# Nanobody substitutions against an SCP2 domain-containing protein

The target was an SCP2 domain-containing protein from Candidatus Methanollivieraceae.

Target sequence: MPDGLKELLKDAIEEKEVTADDIAREVERIASEDEEIKKEISLTEEMIFNVKIGDTIEIGVKINGDELSVDGISDEPDFFIDISPKILSEMLSGERDVISSLMGGDIVTWREGEVYDASKLNLLVPLMMSFARALKFKI

Starting nanobody, numbered sequentially along the chain: QVQLQESGGGLVQAGGSLRLSCAASGSTSDMYMAGWYRQAPGKQRELVAVIFDDITFYADSVKGRFTISRDNAKNTVYLQMDSLRPEDTAVYYCNAVFEENPKKQYWGQGTQVTVSS

Predicted complex (target, then binder):
């Protein structure tokens, strides 16, 4: 079942028909079913990410209590995550570490003029690692 | 309650080494995650290294020169800093999250590292 999201991401790179709703459903399904991910959600402070995947998919992810929900883009996100087609392809092929991309700033962006607290990325590491393990990405 | 105290900073010549320590007191649980950040005057605080589980991460600017490690029995995290450069000059802060309250970050007061040419 984690393979479903990975296949959708491959399809998105290949410009096949993939919607934000397709991605959202699979993210929520994995988050509700994987025991490590459920644990890390419960340990993560409440926050909102606006996520752009492969230039075509835009979703809003919210952590709230023990739940992860995926909806549309928020006006007031805590993070902007932008996974370019190149970076996504490298992650899917095993050429790129997920955690290095997160912590190295390859996939996190800032609004112009904002002072971003890099320590919040530190709190995301366990959660992102749990997703990467579930999807069998290189950490 | 929980307090983090850095030590091991000081003045060192370029190419030299320092070992920073960060000892936790007041915690009843093991570290969940720990890291080192640094801040030079007039700059934003930046990540140096993080340790979580068996995973370590390093900023590109220190990769290959710095090593993070921890000793859970002592609730202590370390930063071994080799091949130091003047641009490593900063106040170094440790940061930790503990298993008993994993949503709360704790910060030390900082230790000065000065690398002279």

All structures here were modelled, so every effect on binding is a prediction and not a measurement.

## D54Y

The D54Y mutant was expected to be a weaker binder than the starting design, its parent. In the nanobody's CDR2, D54 had made no lasting contact with the target, yet with tyrosine there the complex could not be modelled reliably. No lost contact accounted for this, and the parent was kept.

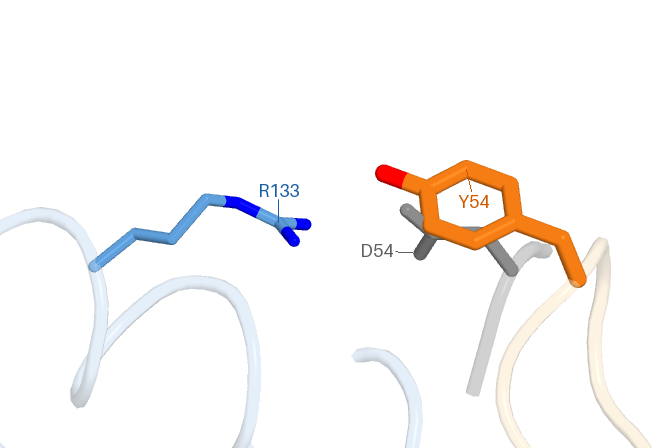
D54Y near target R133, with the old side chain in gray, the new one in orange and the target's residues in blue. Each close-up shows one of several predicted models, with close polar atoms joined by dashes; the text follows the consensus of the predictions, so the two can differ.

## Q105Y

Q105Y, in CDR3, was also predicted to weaken binding. The glutamine had rested against L123 in a target helix, whereas the tyrosine mutant had no dependable docked position. An aromatic ring can suit a leucine neighbor, but it may have been too bulky here. Q105 stayed.

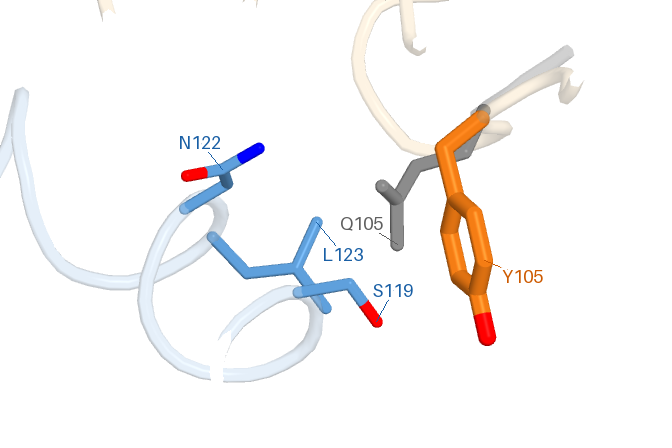
Q105Y beside target S119, N122 and L123.

## N95H/P102I/Q105V

Combining N95H/P102I/Q105V in CDR3 gave what was expected to be a far weaker binder. In the parent, N95 hydrogen-bonded to target N122, P102 lay against target L43 and Q105 against target L123. The mutant could not be placed with confidence. Altering a hydrogen-bonding group, a loop-stiffening proline and a packing side chain together left the cause unresolved, and none was kept.

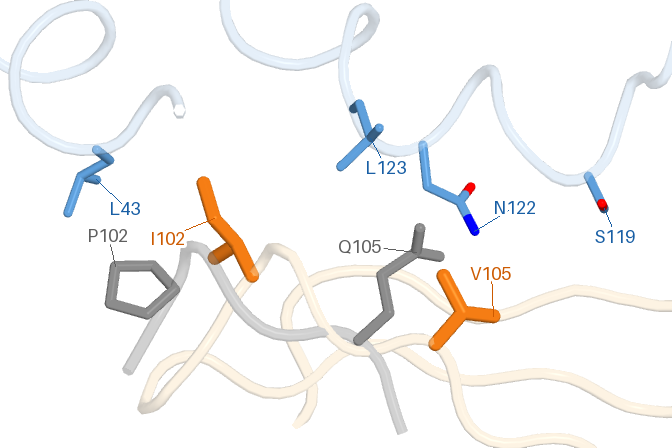
Q105V and P102I with target L43, S119, N122 and L123.

## Y32F/F57L/Q105M

A far weaker binder was likewise expected from Y32F/F57L/Q105M. Y32, in CDR1, had hydrogen-bonded to target E40 and leaned on L43, while F57 in CDR2 met target M103 and Q105 met target L123. No reliable complex emerged, and the parent stood. Phenylalanine lacks tyrosine's hydroxyl, making the bond to E40 a plausible casualty, although the other substitutions could also have been responsible.

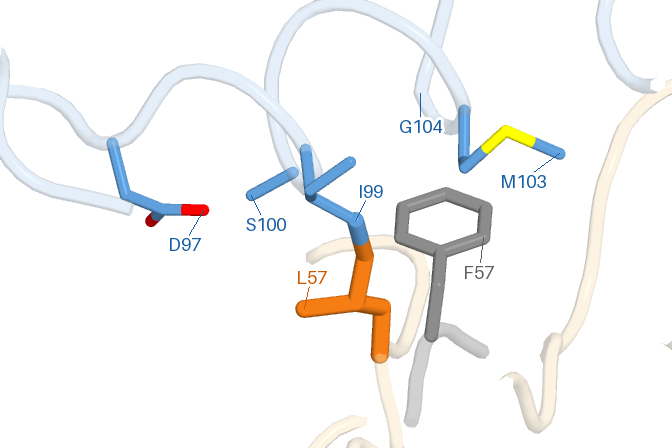
F57L among target D97, I99, S100, M103 and G104.

## V97S

With V97S, the nanobody was expected to be a stronger binder. This CDR3 valine had only grazed target L123, and the serine made no persistent contact, so the contacts did not explain the gain. A smaller, polar residue may have let the loop settle more comfortably. The mutant became the parent.

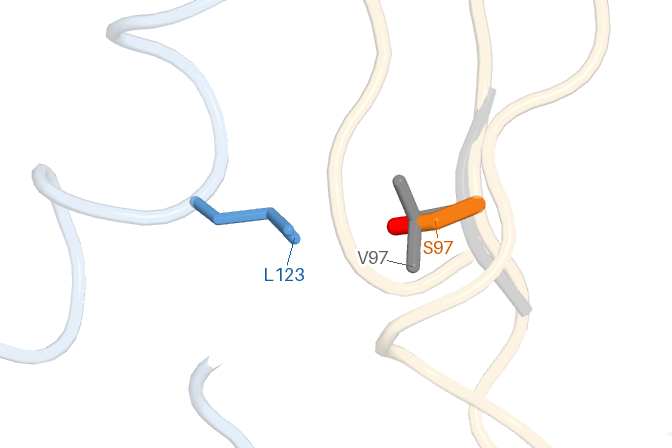
V97S next to target L123.

## Y32L

Y32L was predicted to make a much weaker binder and was dropped. The parent's CDR1 tyrosine hydrogen-bonded to target E40 and packed against L43 and P126; with leucine, the model found no convincing binding mode. Leucine is shorter and cannot donate a side-chain hydrogen bond, which suggested that this position needed reach and a polar tip as well as hydrophobic surface.

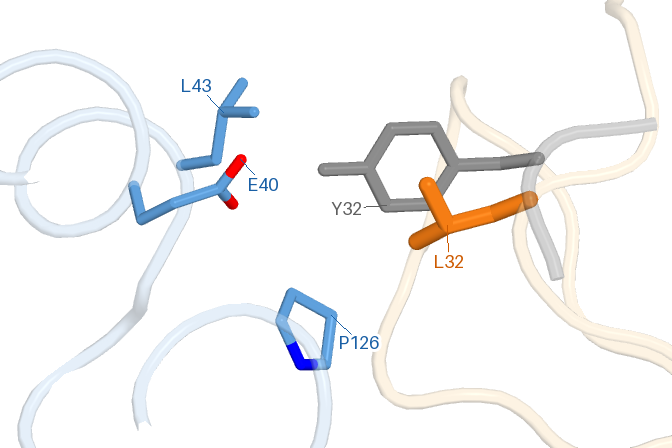
Y32L with target E40, L43 and P126.

## Y32G/F52L/F57L

The triple mutant Y32G/F52L/F57L was expected to be a far weaker binder too. Besides removing the Y32 bond to target E40, it shrank two CDR2 rings: F52 had covered target V125, P126 and M129, and F57 had covered S100, M103 and G104. Its placement on the target was uncertain. So much lost surface probably mattered, though the blame could not be divided. All three aromatics stayed.

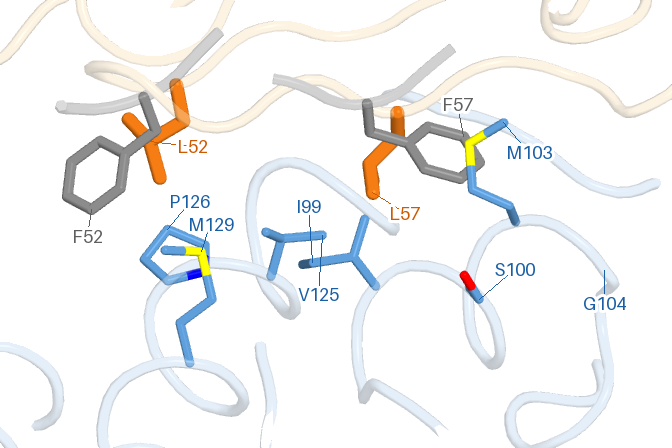
F57L and F52L against target I99, S100, M103, G104, V125, P126 and M129.

## F52K

Predicted binding weakened with F52K. The lysine in CDR2 still reached target P126 and M129 but lost the phenylalanine's contact with V125. A thin, flexible chain with a charged end was presumably a poorer cover for this nonpolar stretch of helix than a flat ring, and F52 was retained.

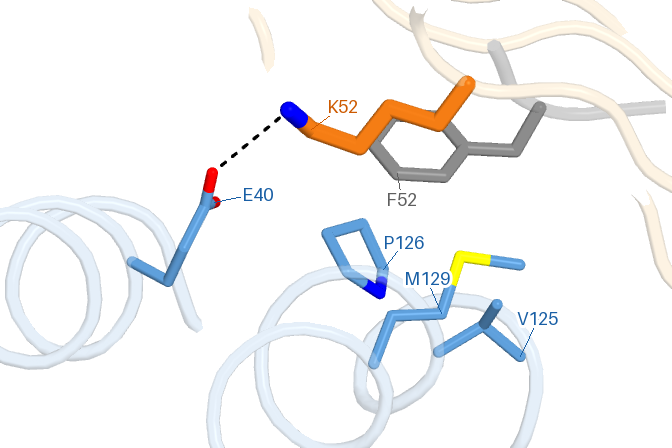
F52K near target E40, V125, P126 and M129.

## M33D

M33D yielded what was expected to be a far weaker binder. The CDR1 methionine had nestled against target N122, V125 and P126, and the aspartate mutant could not be docked with any certainty. A short carboxylate would have to shed water against a largely nonpolar surface, a likely reason for the loss. The parent was unchanged.

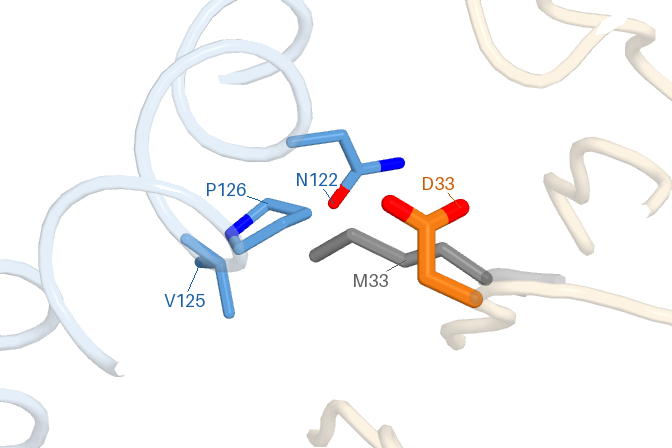
M33D facing target N122, V125 and P126.

## M33I/F57V/K103E

The M33I/F57V/K103E mutant was expected to be a weaker binder and was set aside. I33 preserved the methionine's contacts. V57 kept target M103 and picked up I99 but let go of S100 and G104, while nanobody I55 lost target I139. In CDR3, K103 had hydrogen-bonded to the backbone of target S42 and packed against L43 and T44; glutamate gave these up and sat against target E45. Repulsion between those acids was a plausible contributor, but it was not tested alone.

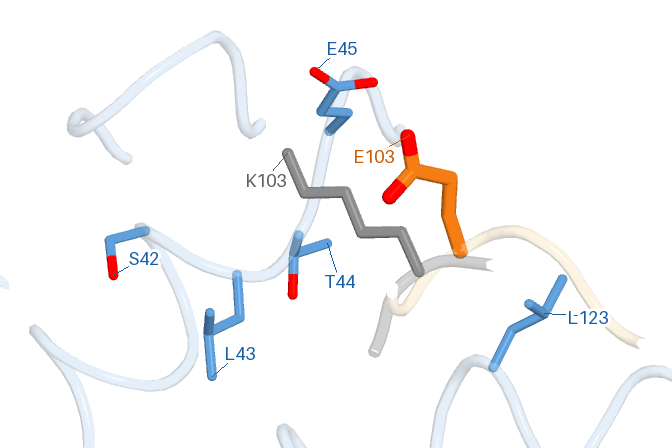
K103E with target S42, L43, T44, E45 and L123.

## F52Y

F52Y was expected to be about as strong a binder as the parent. The tyrosine kept the ring's contacts with target V125, P126 and M129 and added a hydrogen bond to E40. Meanwhile nanobody K103 no longer packed against target L43 and T44, which may have offset the new bond. The phenylalanine stayed.

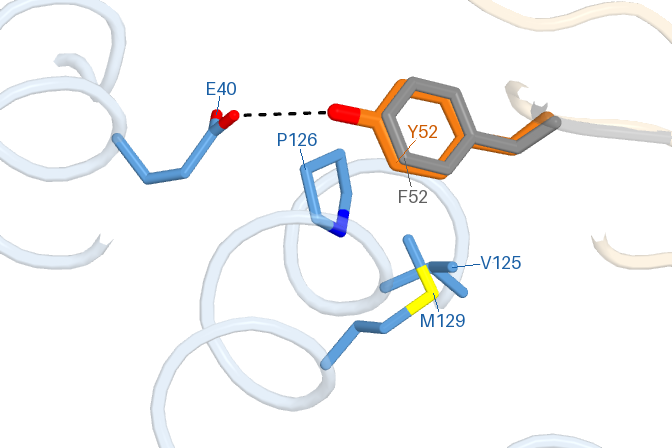
F52Y with target E40, V125, P126 and M129.

## Y32W

A weaker binder was expected from Y32W. Tryptophan held on to target L43 but lost both the hydrogen bond to E40 and the contact with P126. Nanobody Q105 gained a contact with target N122, apparently too little to compensate. Extra aromatic surface seemed no substitute for a donor placed to reach E40, and the substitution was not kept.

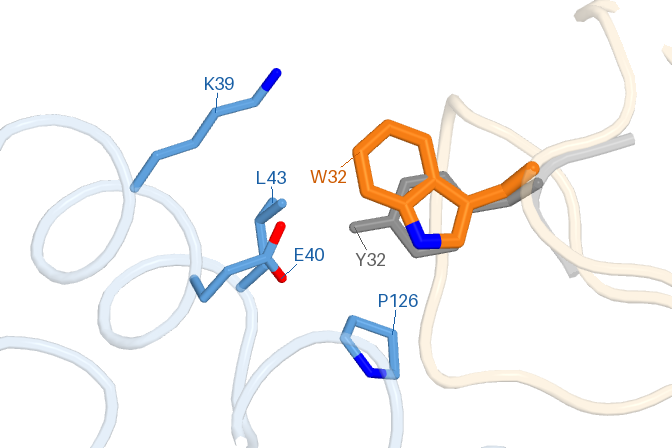
Y32W beside target K39, E40, L43 and P126.

## Y32R/M33L/T56G

Together, Y32R/M33L/T56G were expected to make a stronger binder, and this mutant became the parent. R32 replaced the hydrogen bond to target E40 with a salt bridge while still packing against L43 and P126. L33 kept target N122 and P126 but not V125, and CDR2 position 56 had no stable contact before or after. Nanobody F57 exchanged target S100 for the hydrophobic I99, M129 and I139, the last of which I55 relinquished. Both the charge pair and the repacked ring could have helped, so no single substitution could be credited.

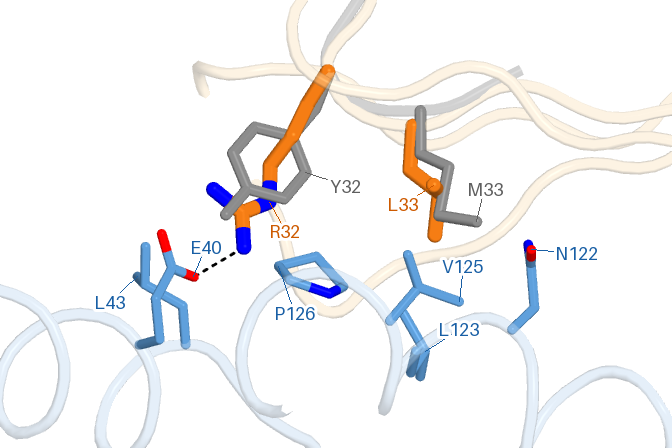
Y32R and M33L with target E40, L43, N122, L123, V125 and P126.

## R32K/L33F/F57H

Against the new parent, R32K/L33F/F57H was expected to be a weaker binder. K32 maintained the salt bridge to target E40 but lost L43, and F33 kept target N122 but lost P126. H57 formed a hydrogen bond to target D97 while giving up M129, and framework W107 gained target A118. Each substituted position thus surrendered hydrophobic packing, which the additions apparently did not repay. The parent was retained.

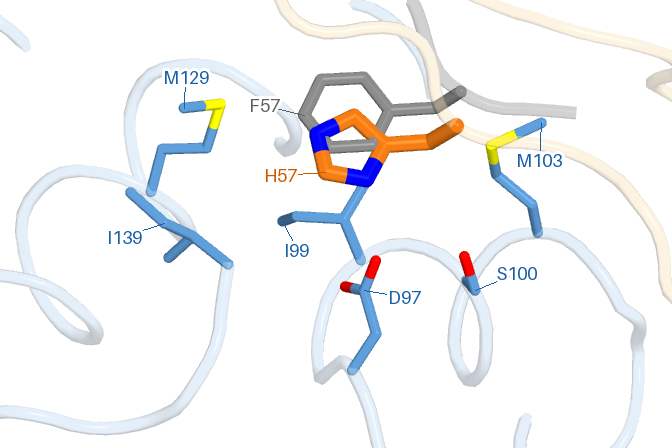
F57H among target D97, I99, S100, M103, M129 and I139.

## R32N/L33Y/D53Y

For R32N/L33Y/D53Y, the prediction was a far weaker binder. The parent had salt bridges from R32 to target E40 and from D53, in CDR2, to target R133, with L33 against target N122 and P126. The mutant gave no trustworthy complex and was discarded. Neutralizing both bridges while enlarging residue 33 offered several possible causes, which could not be separated.

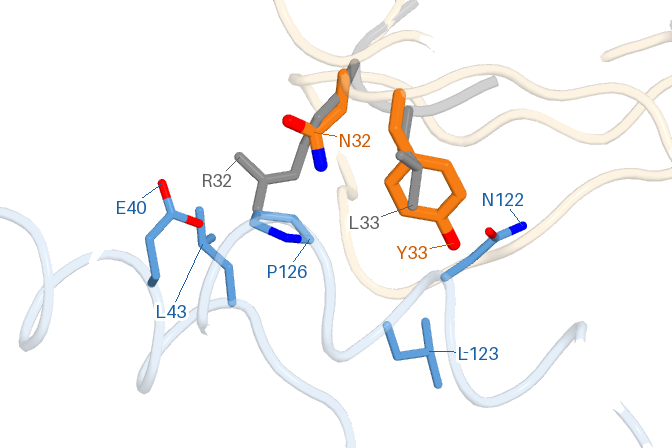
L33Y and R32N near target E40, L43, N122, L123 and P126.

## D53E

The conservative D53E was expected to be a stronger binder and was carried forward. Glutamate preserved the salt bridge to target R133, although it came close to the like charges of target E36 and E40. Elsewhere, nanobody L47, V50 and D60 gained contacts with target N122, V125 and G104, respectively, while Y37 lost target A118. The extra methylene may have allowed the nanobody to seat more snugly without breaking the bridge.

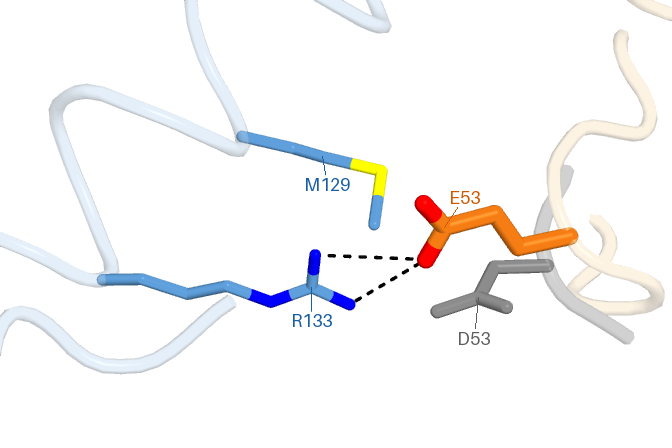
D53E with target M129 and R133.

## D30S

No real change in predicted binding followed D30S. Neither aspartate nor serine at this CDR1 position made a sustained contact with the target, consistent with its charge mattering little. D30 remained.

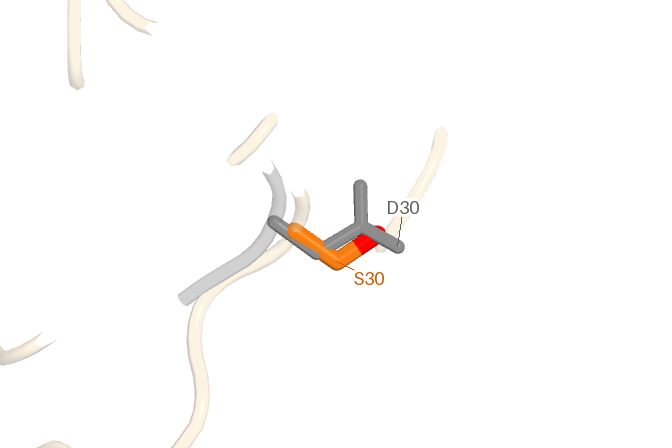
D30S, with no target residue close enough to be drawn.

## M31I/I55L/E99T

M31I/I55L/E99T was expected to be a stronger binder and replaced the parent. Positions 31 in CDR1 and 99 in CDR3 had no regular target contact with either side chain, and L55 in CDR2 merely brushed target M129 and R133, as isoleucine had. The contacts left the gain unexplained. Loop shape or the removal of a negative charge could have contributed.

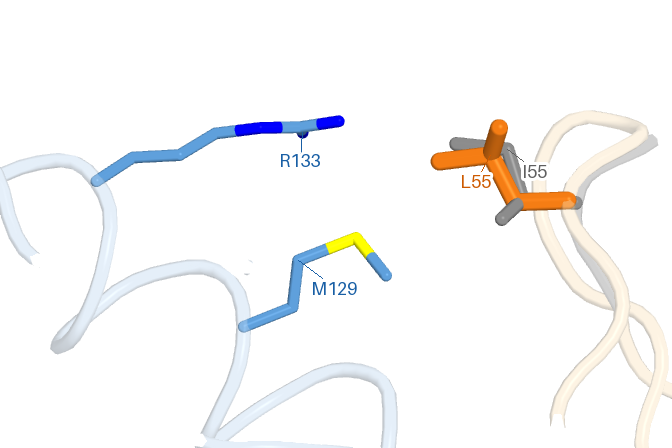
I55L beside target M129 and R133.

## The final design and what this target wants

The best design carried M31I/Y32R/M33L/D53E/I55L/T56G/V97S/E99T. It was expected to be a far stronger binder than the starting nanobody, and its interface was modelled with confidence.

Final sequence: QVQLQESGGGLVQAGGSLRLSCAASGSTSDIRLAGWYRQAPGKQRELVAVIFEDLGFYADSVKGRFTISRDNAKNTVYLQMDSLRPEDTAVYYCNASFTENPKKQYWGQGTQVTVSS

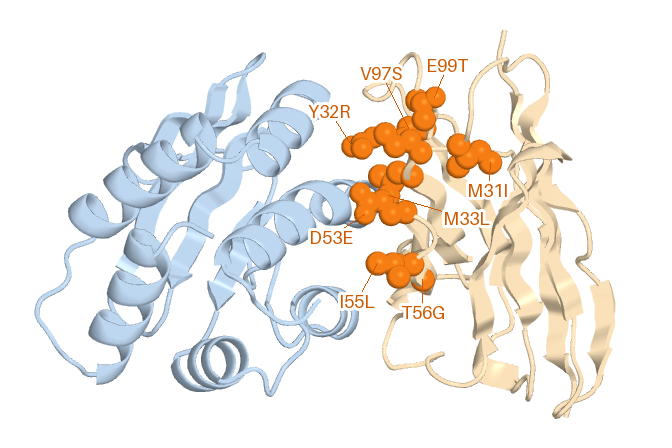
The whole final complex, with the target in pale blue, the nanobody in pale orange and the side chains that differ from the start as orange spheres.

The predictions favored a hydrophobic center with complementary charges around it. On the target's helical patch around V125, P126 and M129, that meant a flexible aliphatic residue such as leucine or methionine at nanobody position 33 and phenylalanine or tyrosine at 52. Phenylalanine at 57 extended the cover to target I99 and I139; every replacement there belonged to a mutant predicted to be weaker, though always alongside other substitutions.

Position 32 did best with a long side chain that could both bond to target E40 and pack against L43 and P126, as arginine did. Position 53 favored an acid opposite target R133, glutamate over aspartate.

The remaining contacts argued for preservation. Nanobody Y37 and N95 hydrogen-bonded to target N122, L47 and V50 met target M103, P102 and K103 lay against target L43, Q105 touched target L123, and W107 touched target S119. Of these, only Q105 was ever substituted alone. Positions with little direct contact also mattered, with serine preferred to valine at 97.

The predictions disfavored aspartate at 33, lysine at 52, leucine or tryptophan at 32, tyrosine at 54 or 105 and, less certainly, an acid at 103 facing target E45. New hydrogen bonds brought no predicted gain when hydrophobic packing was lost along with them.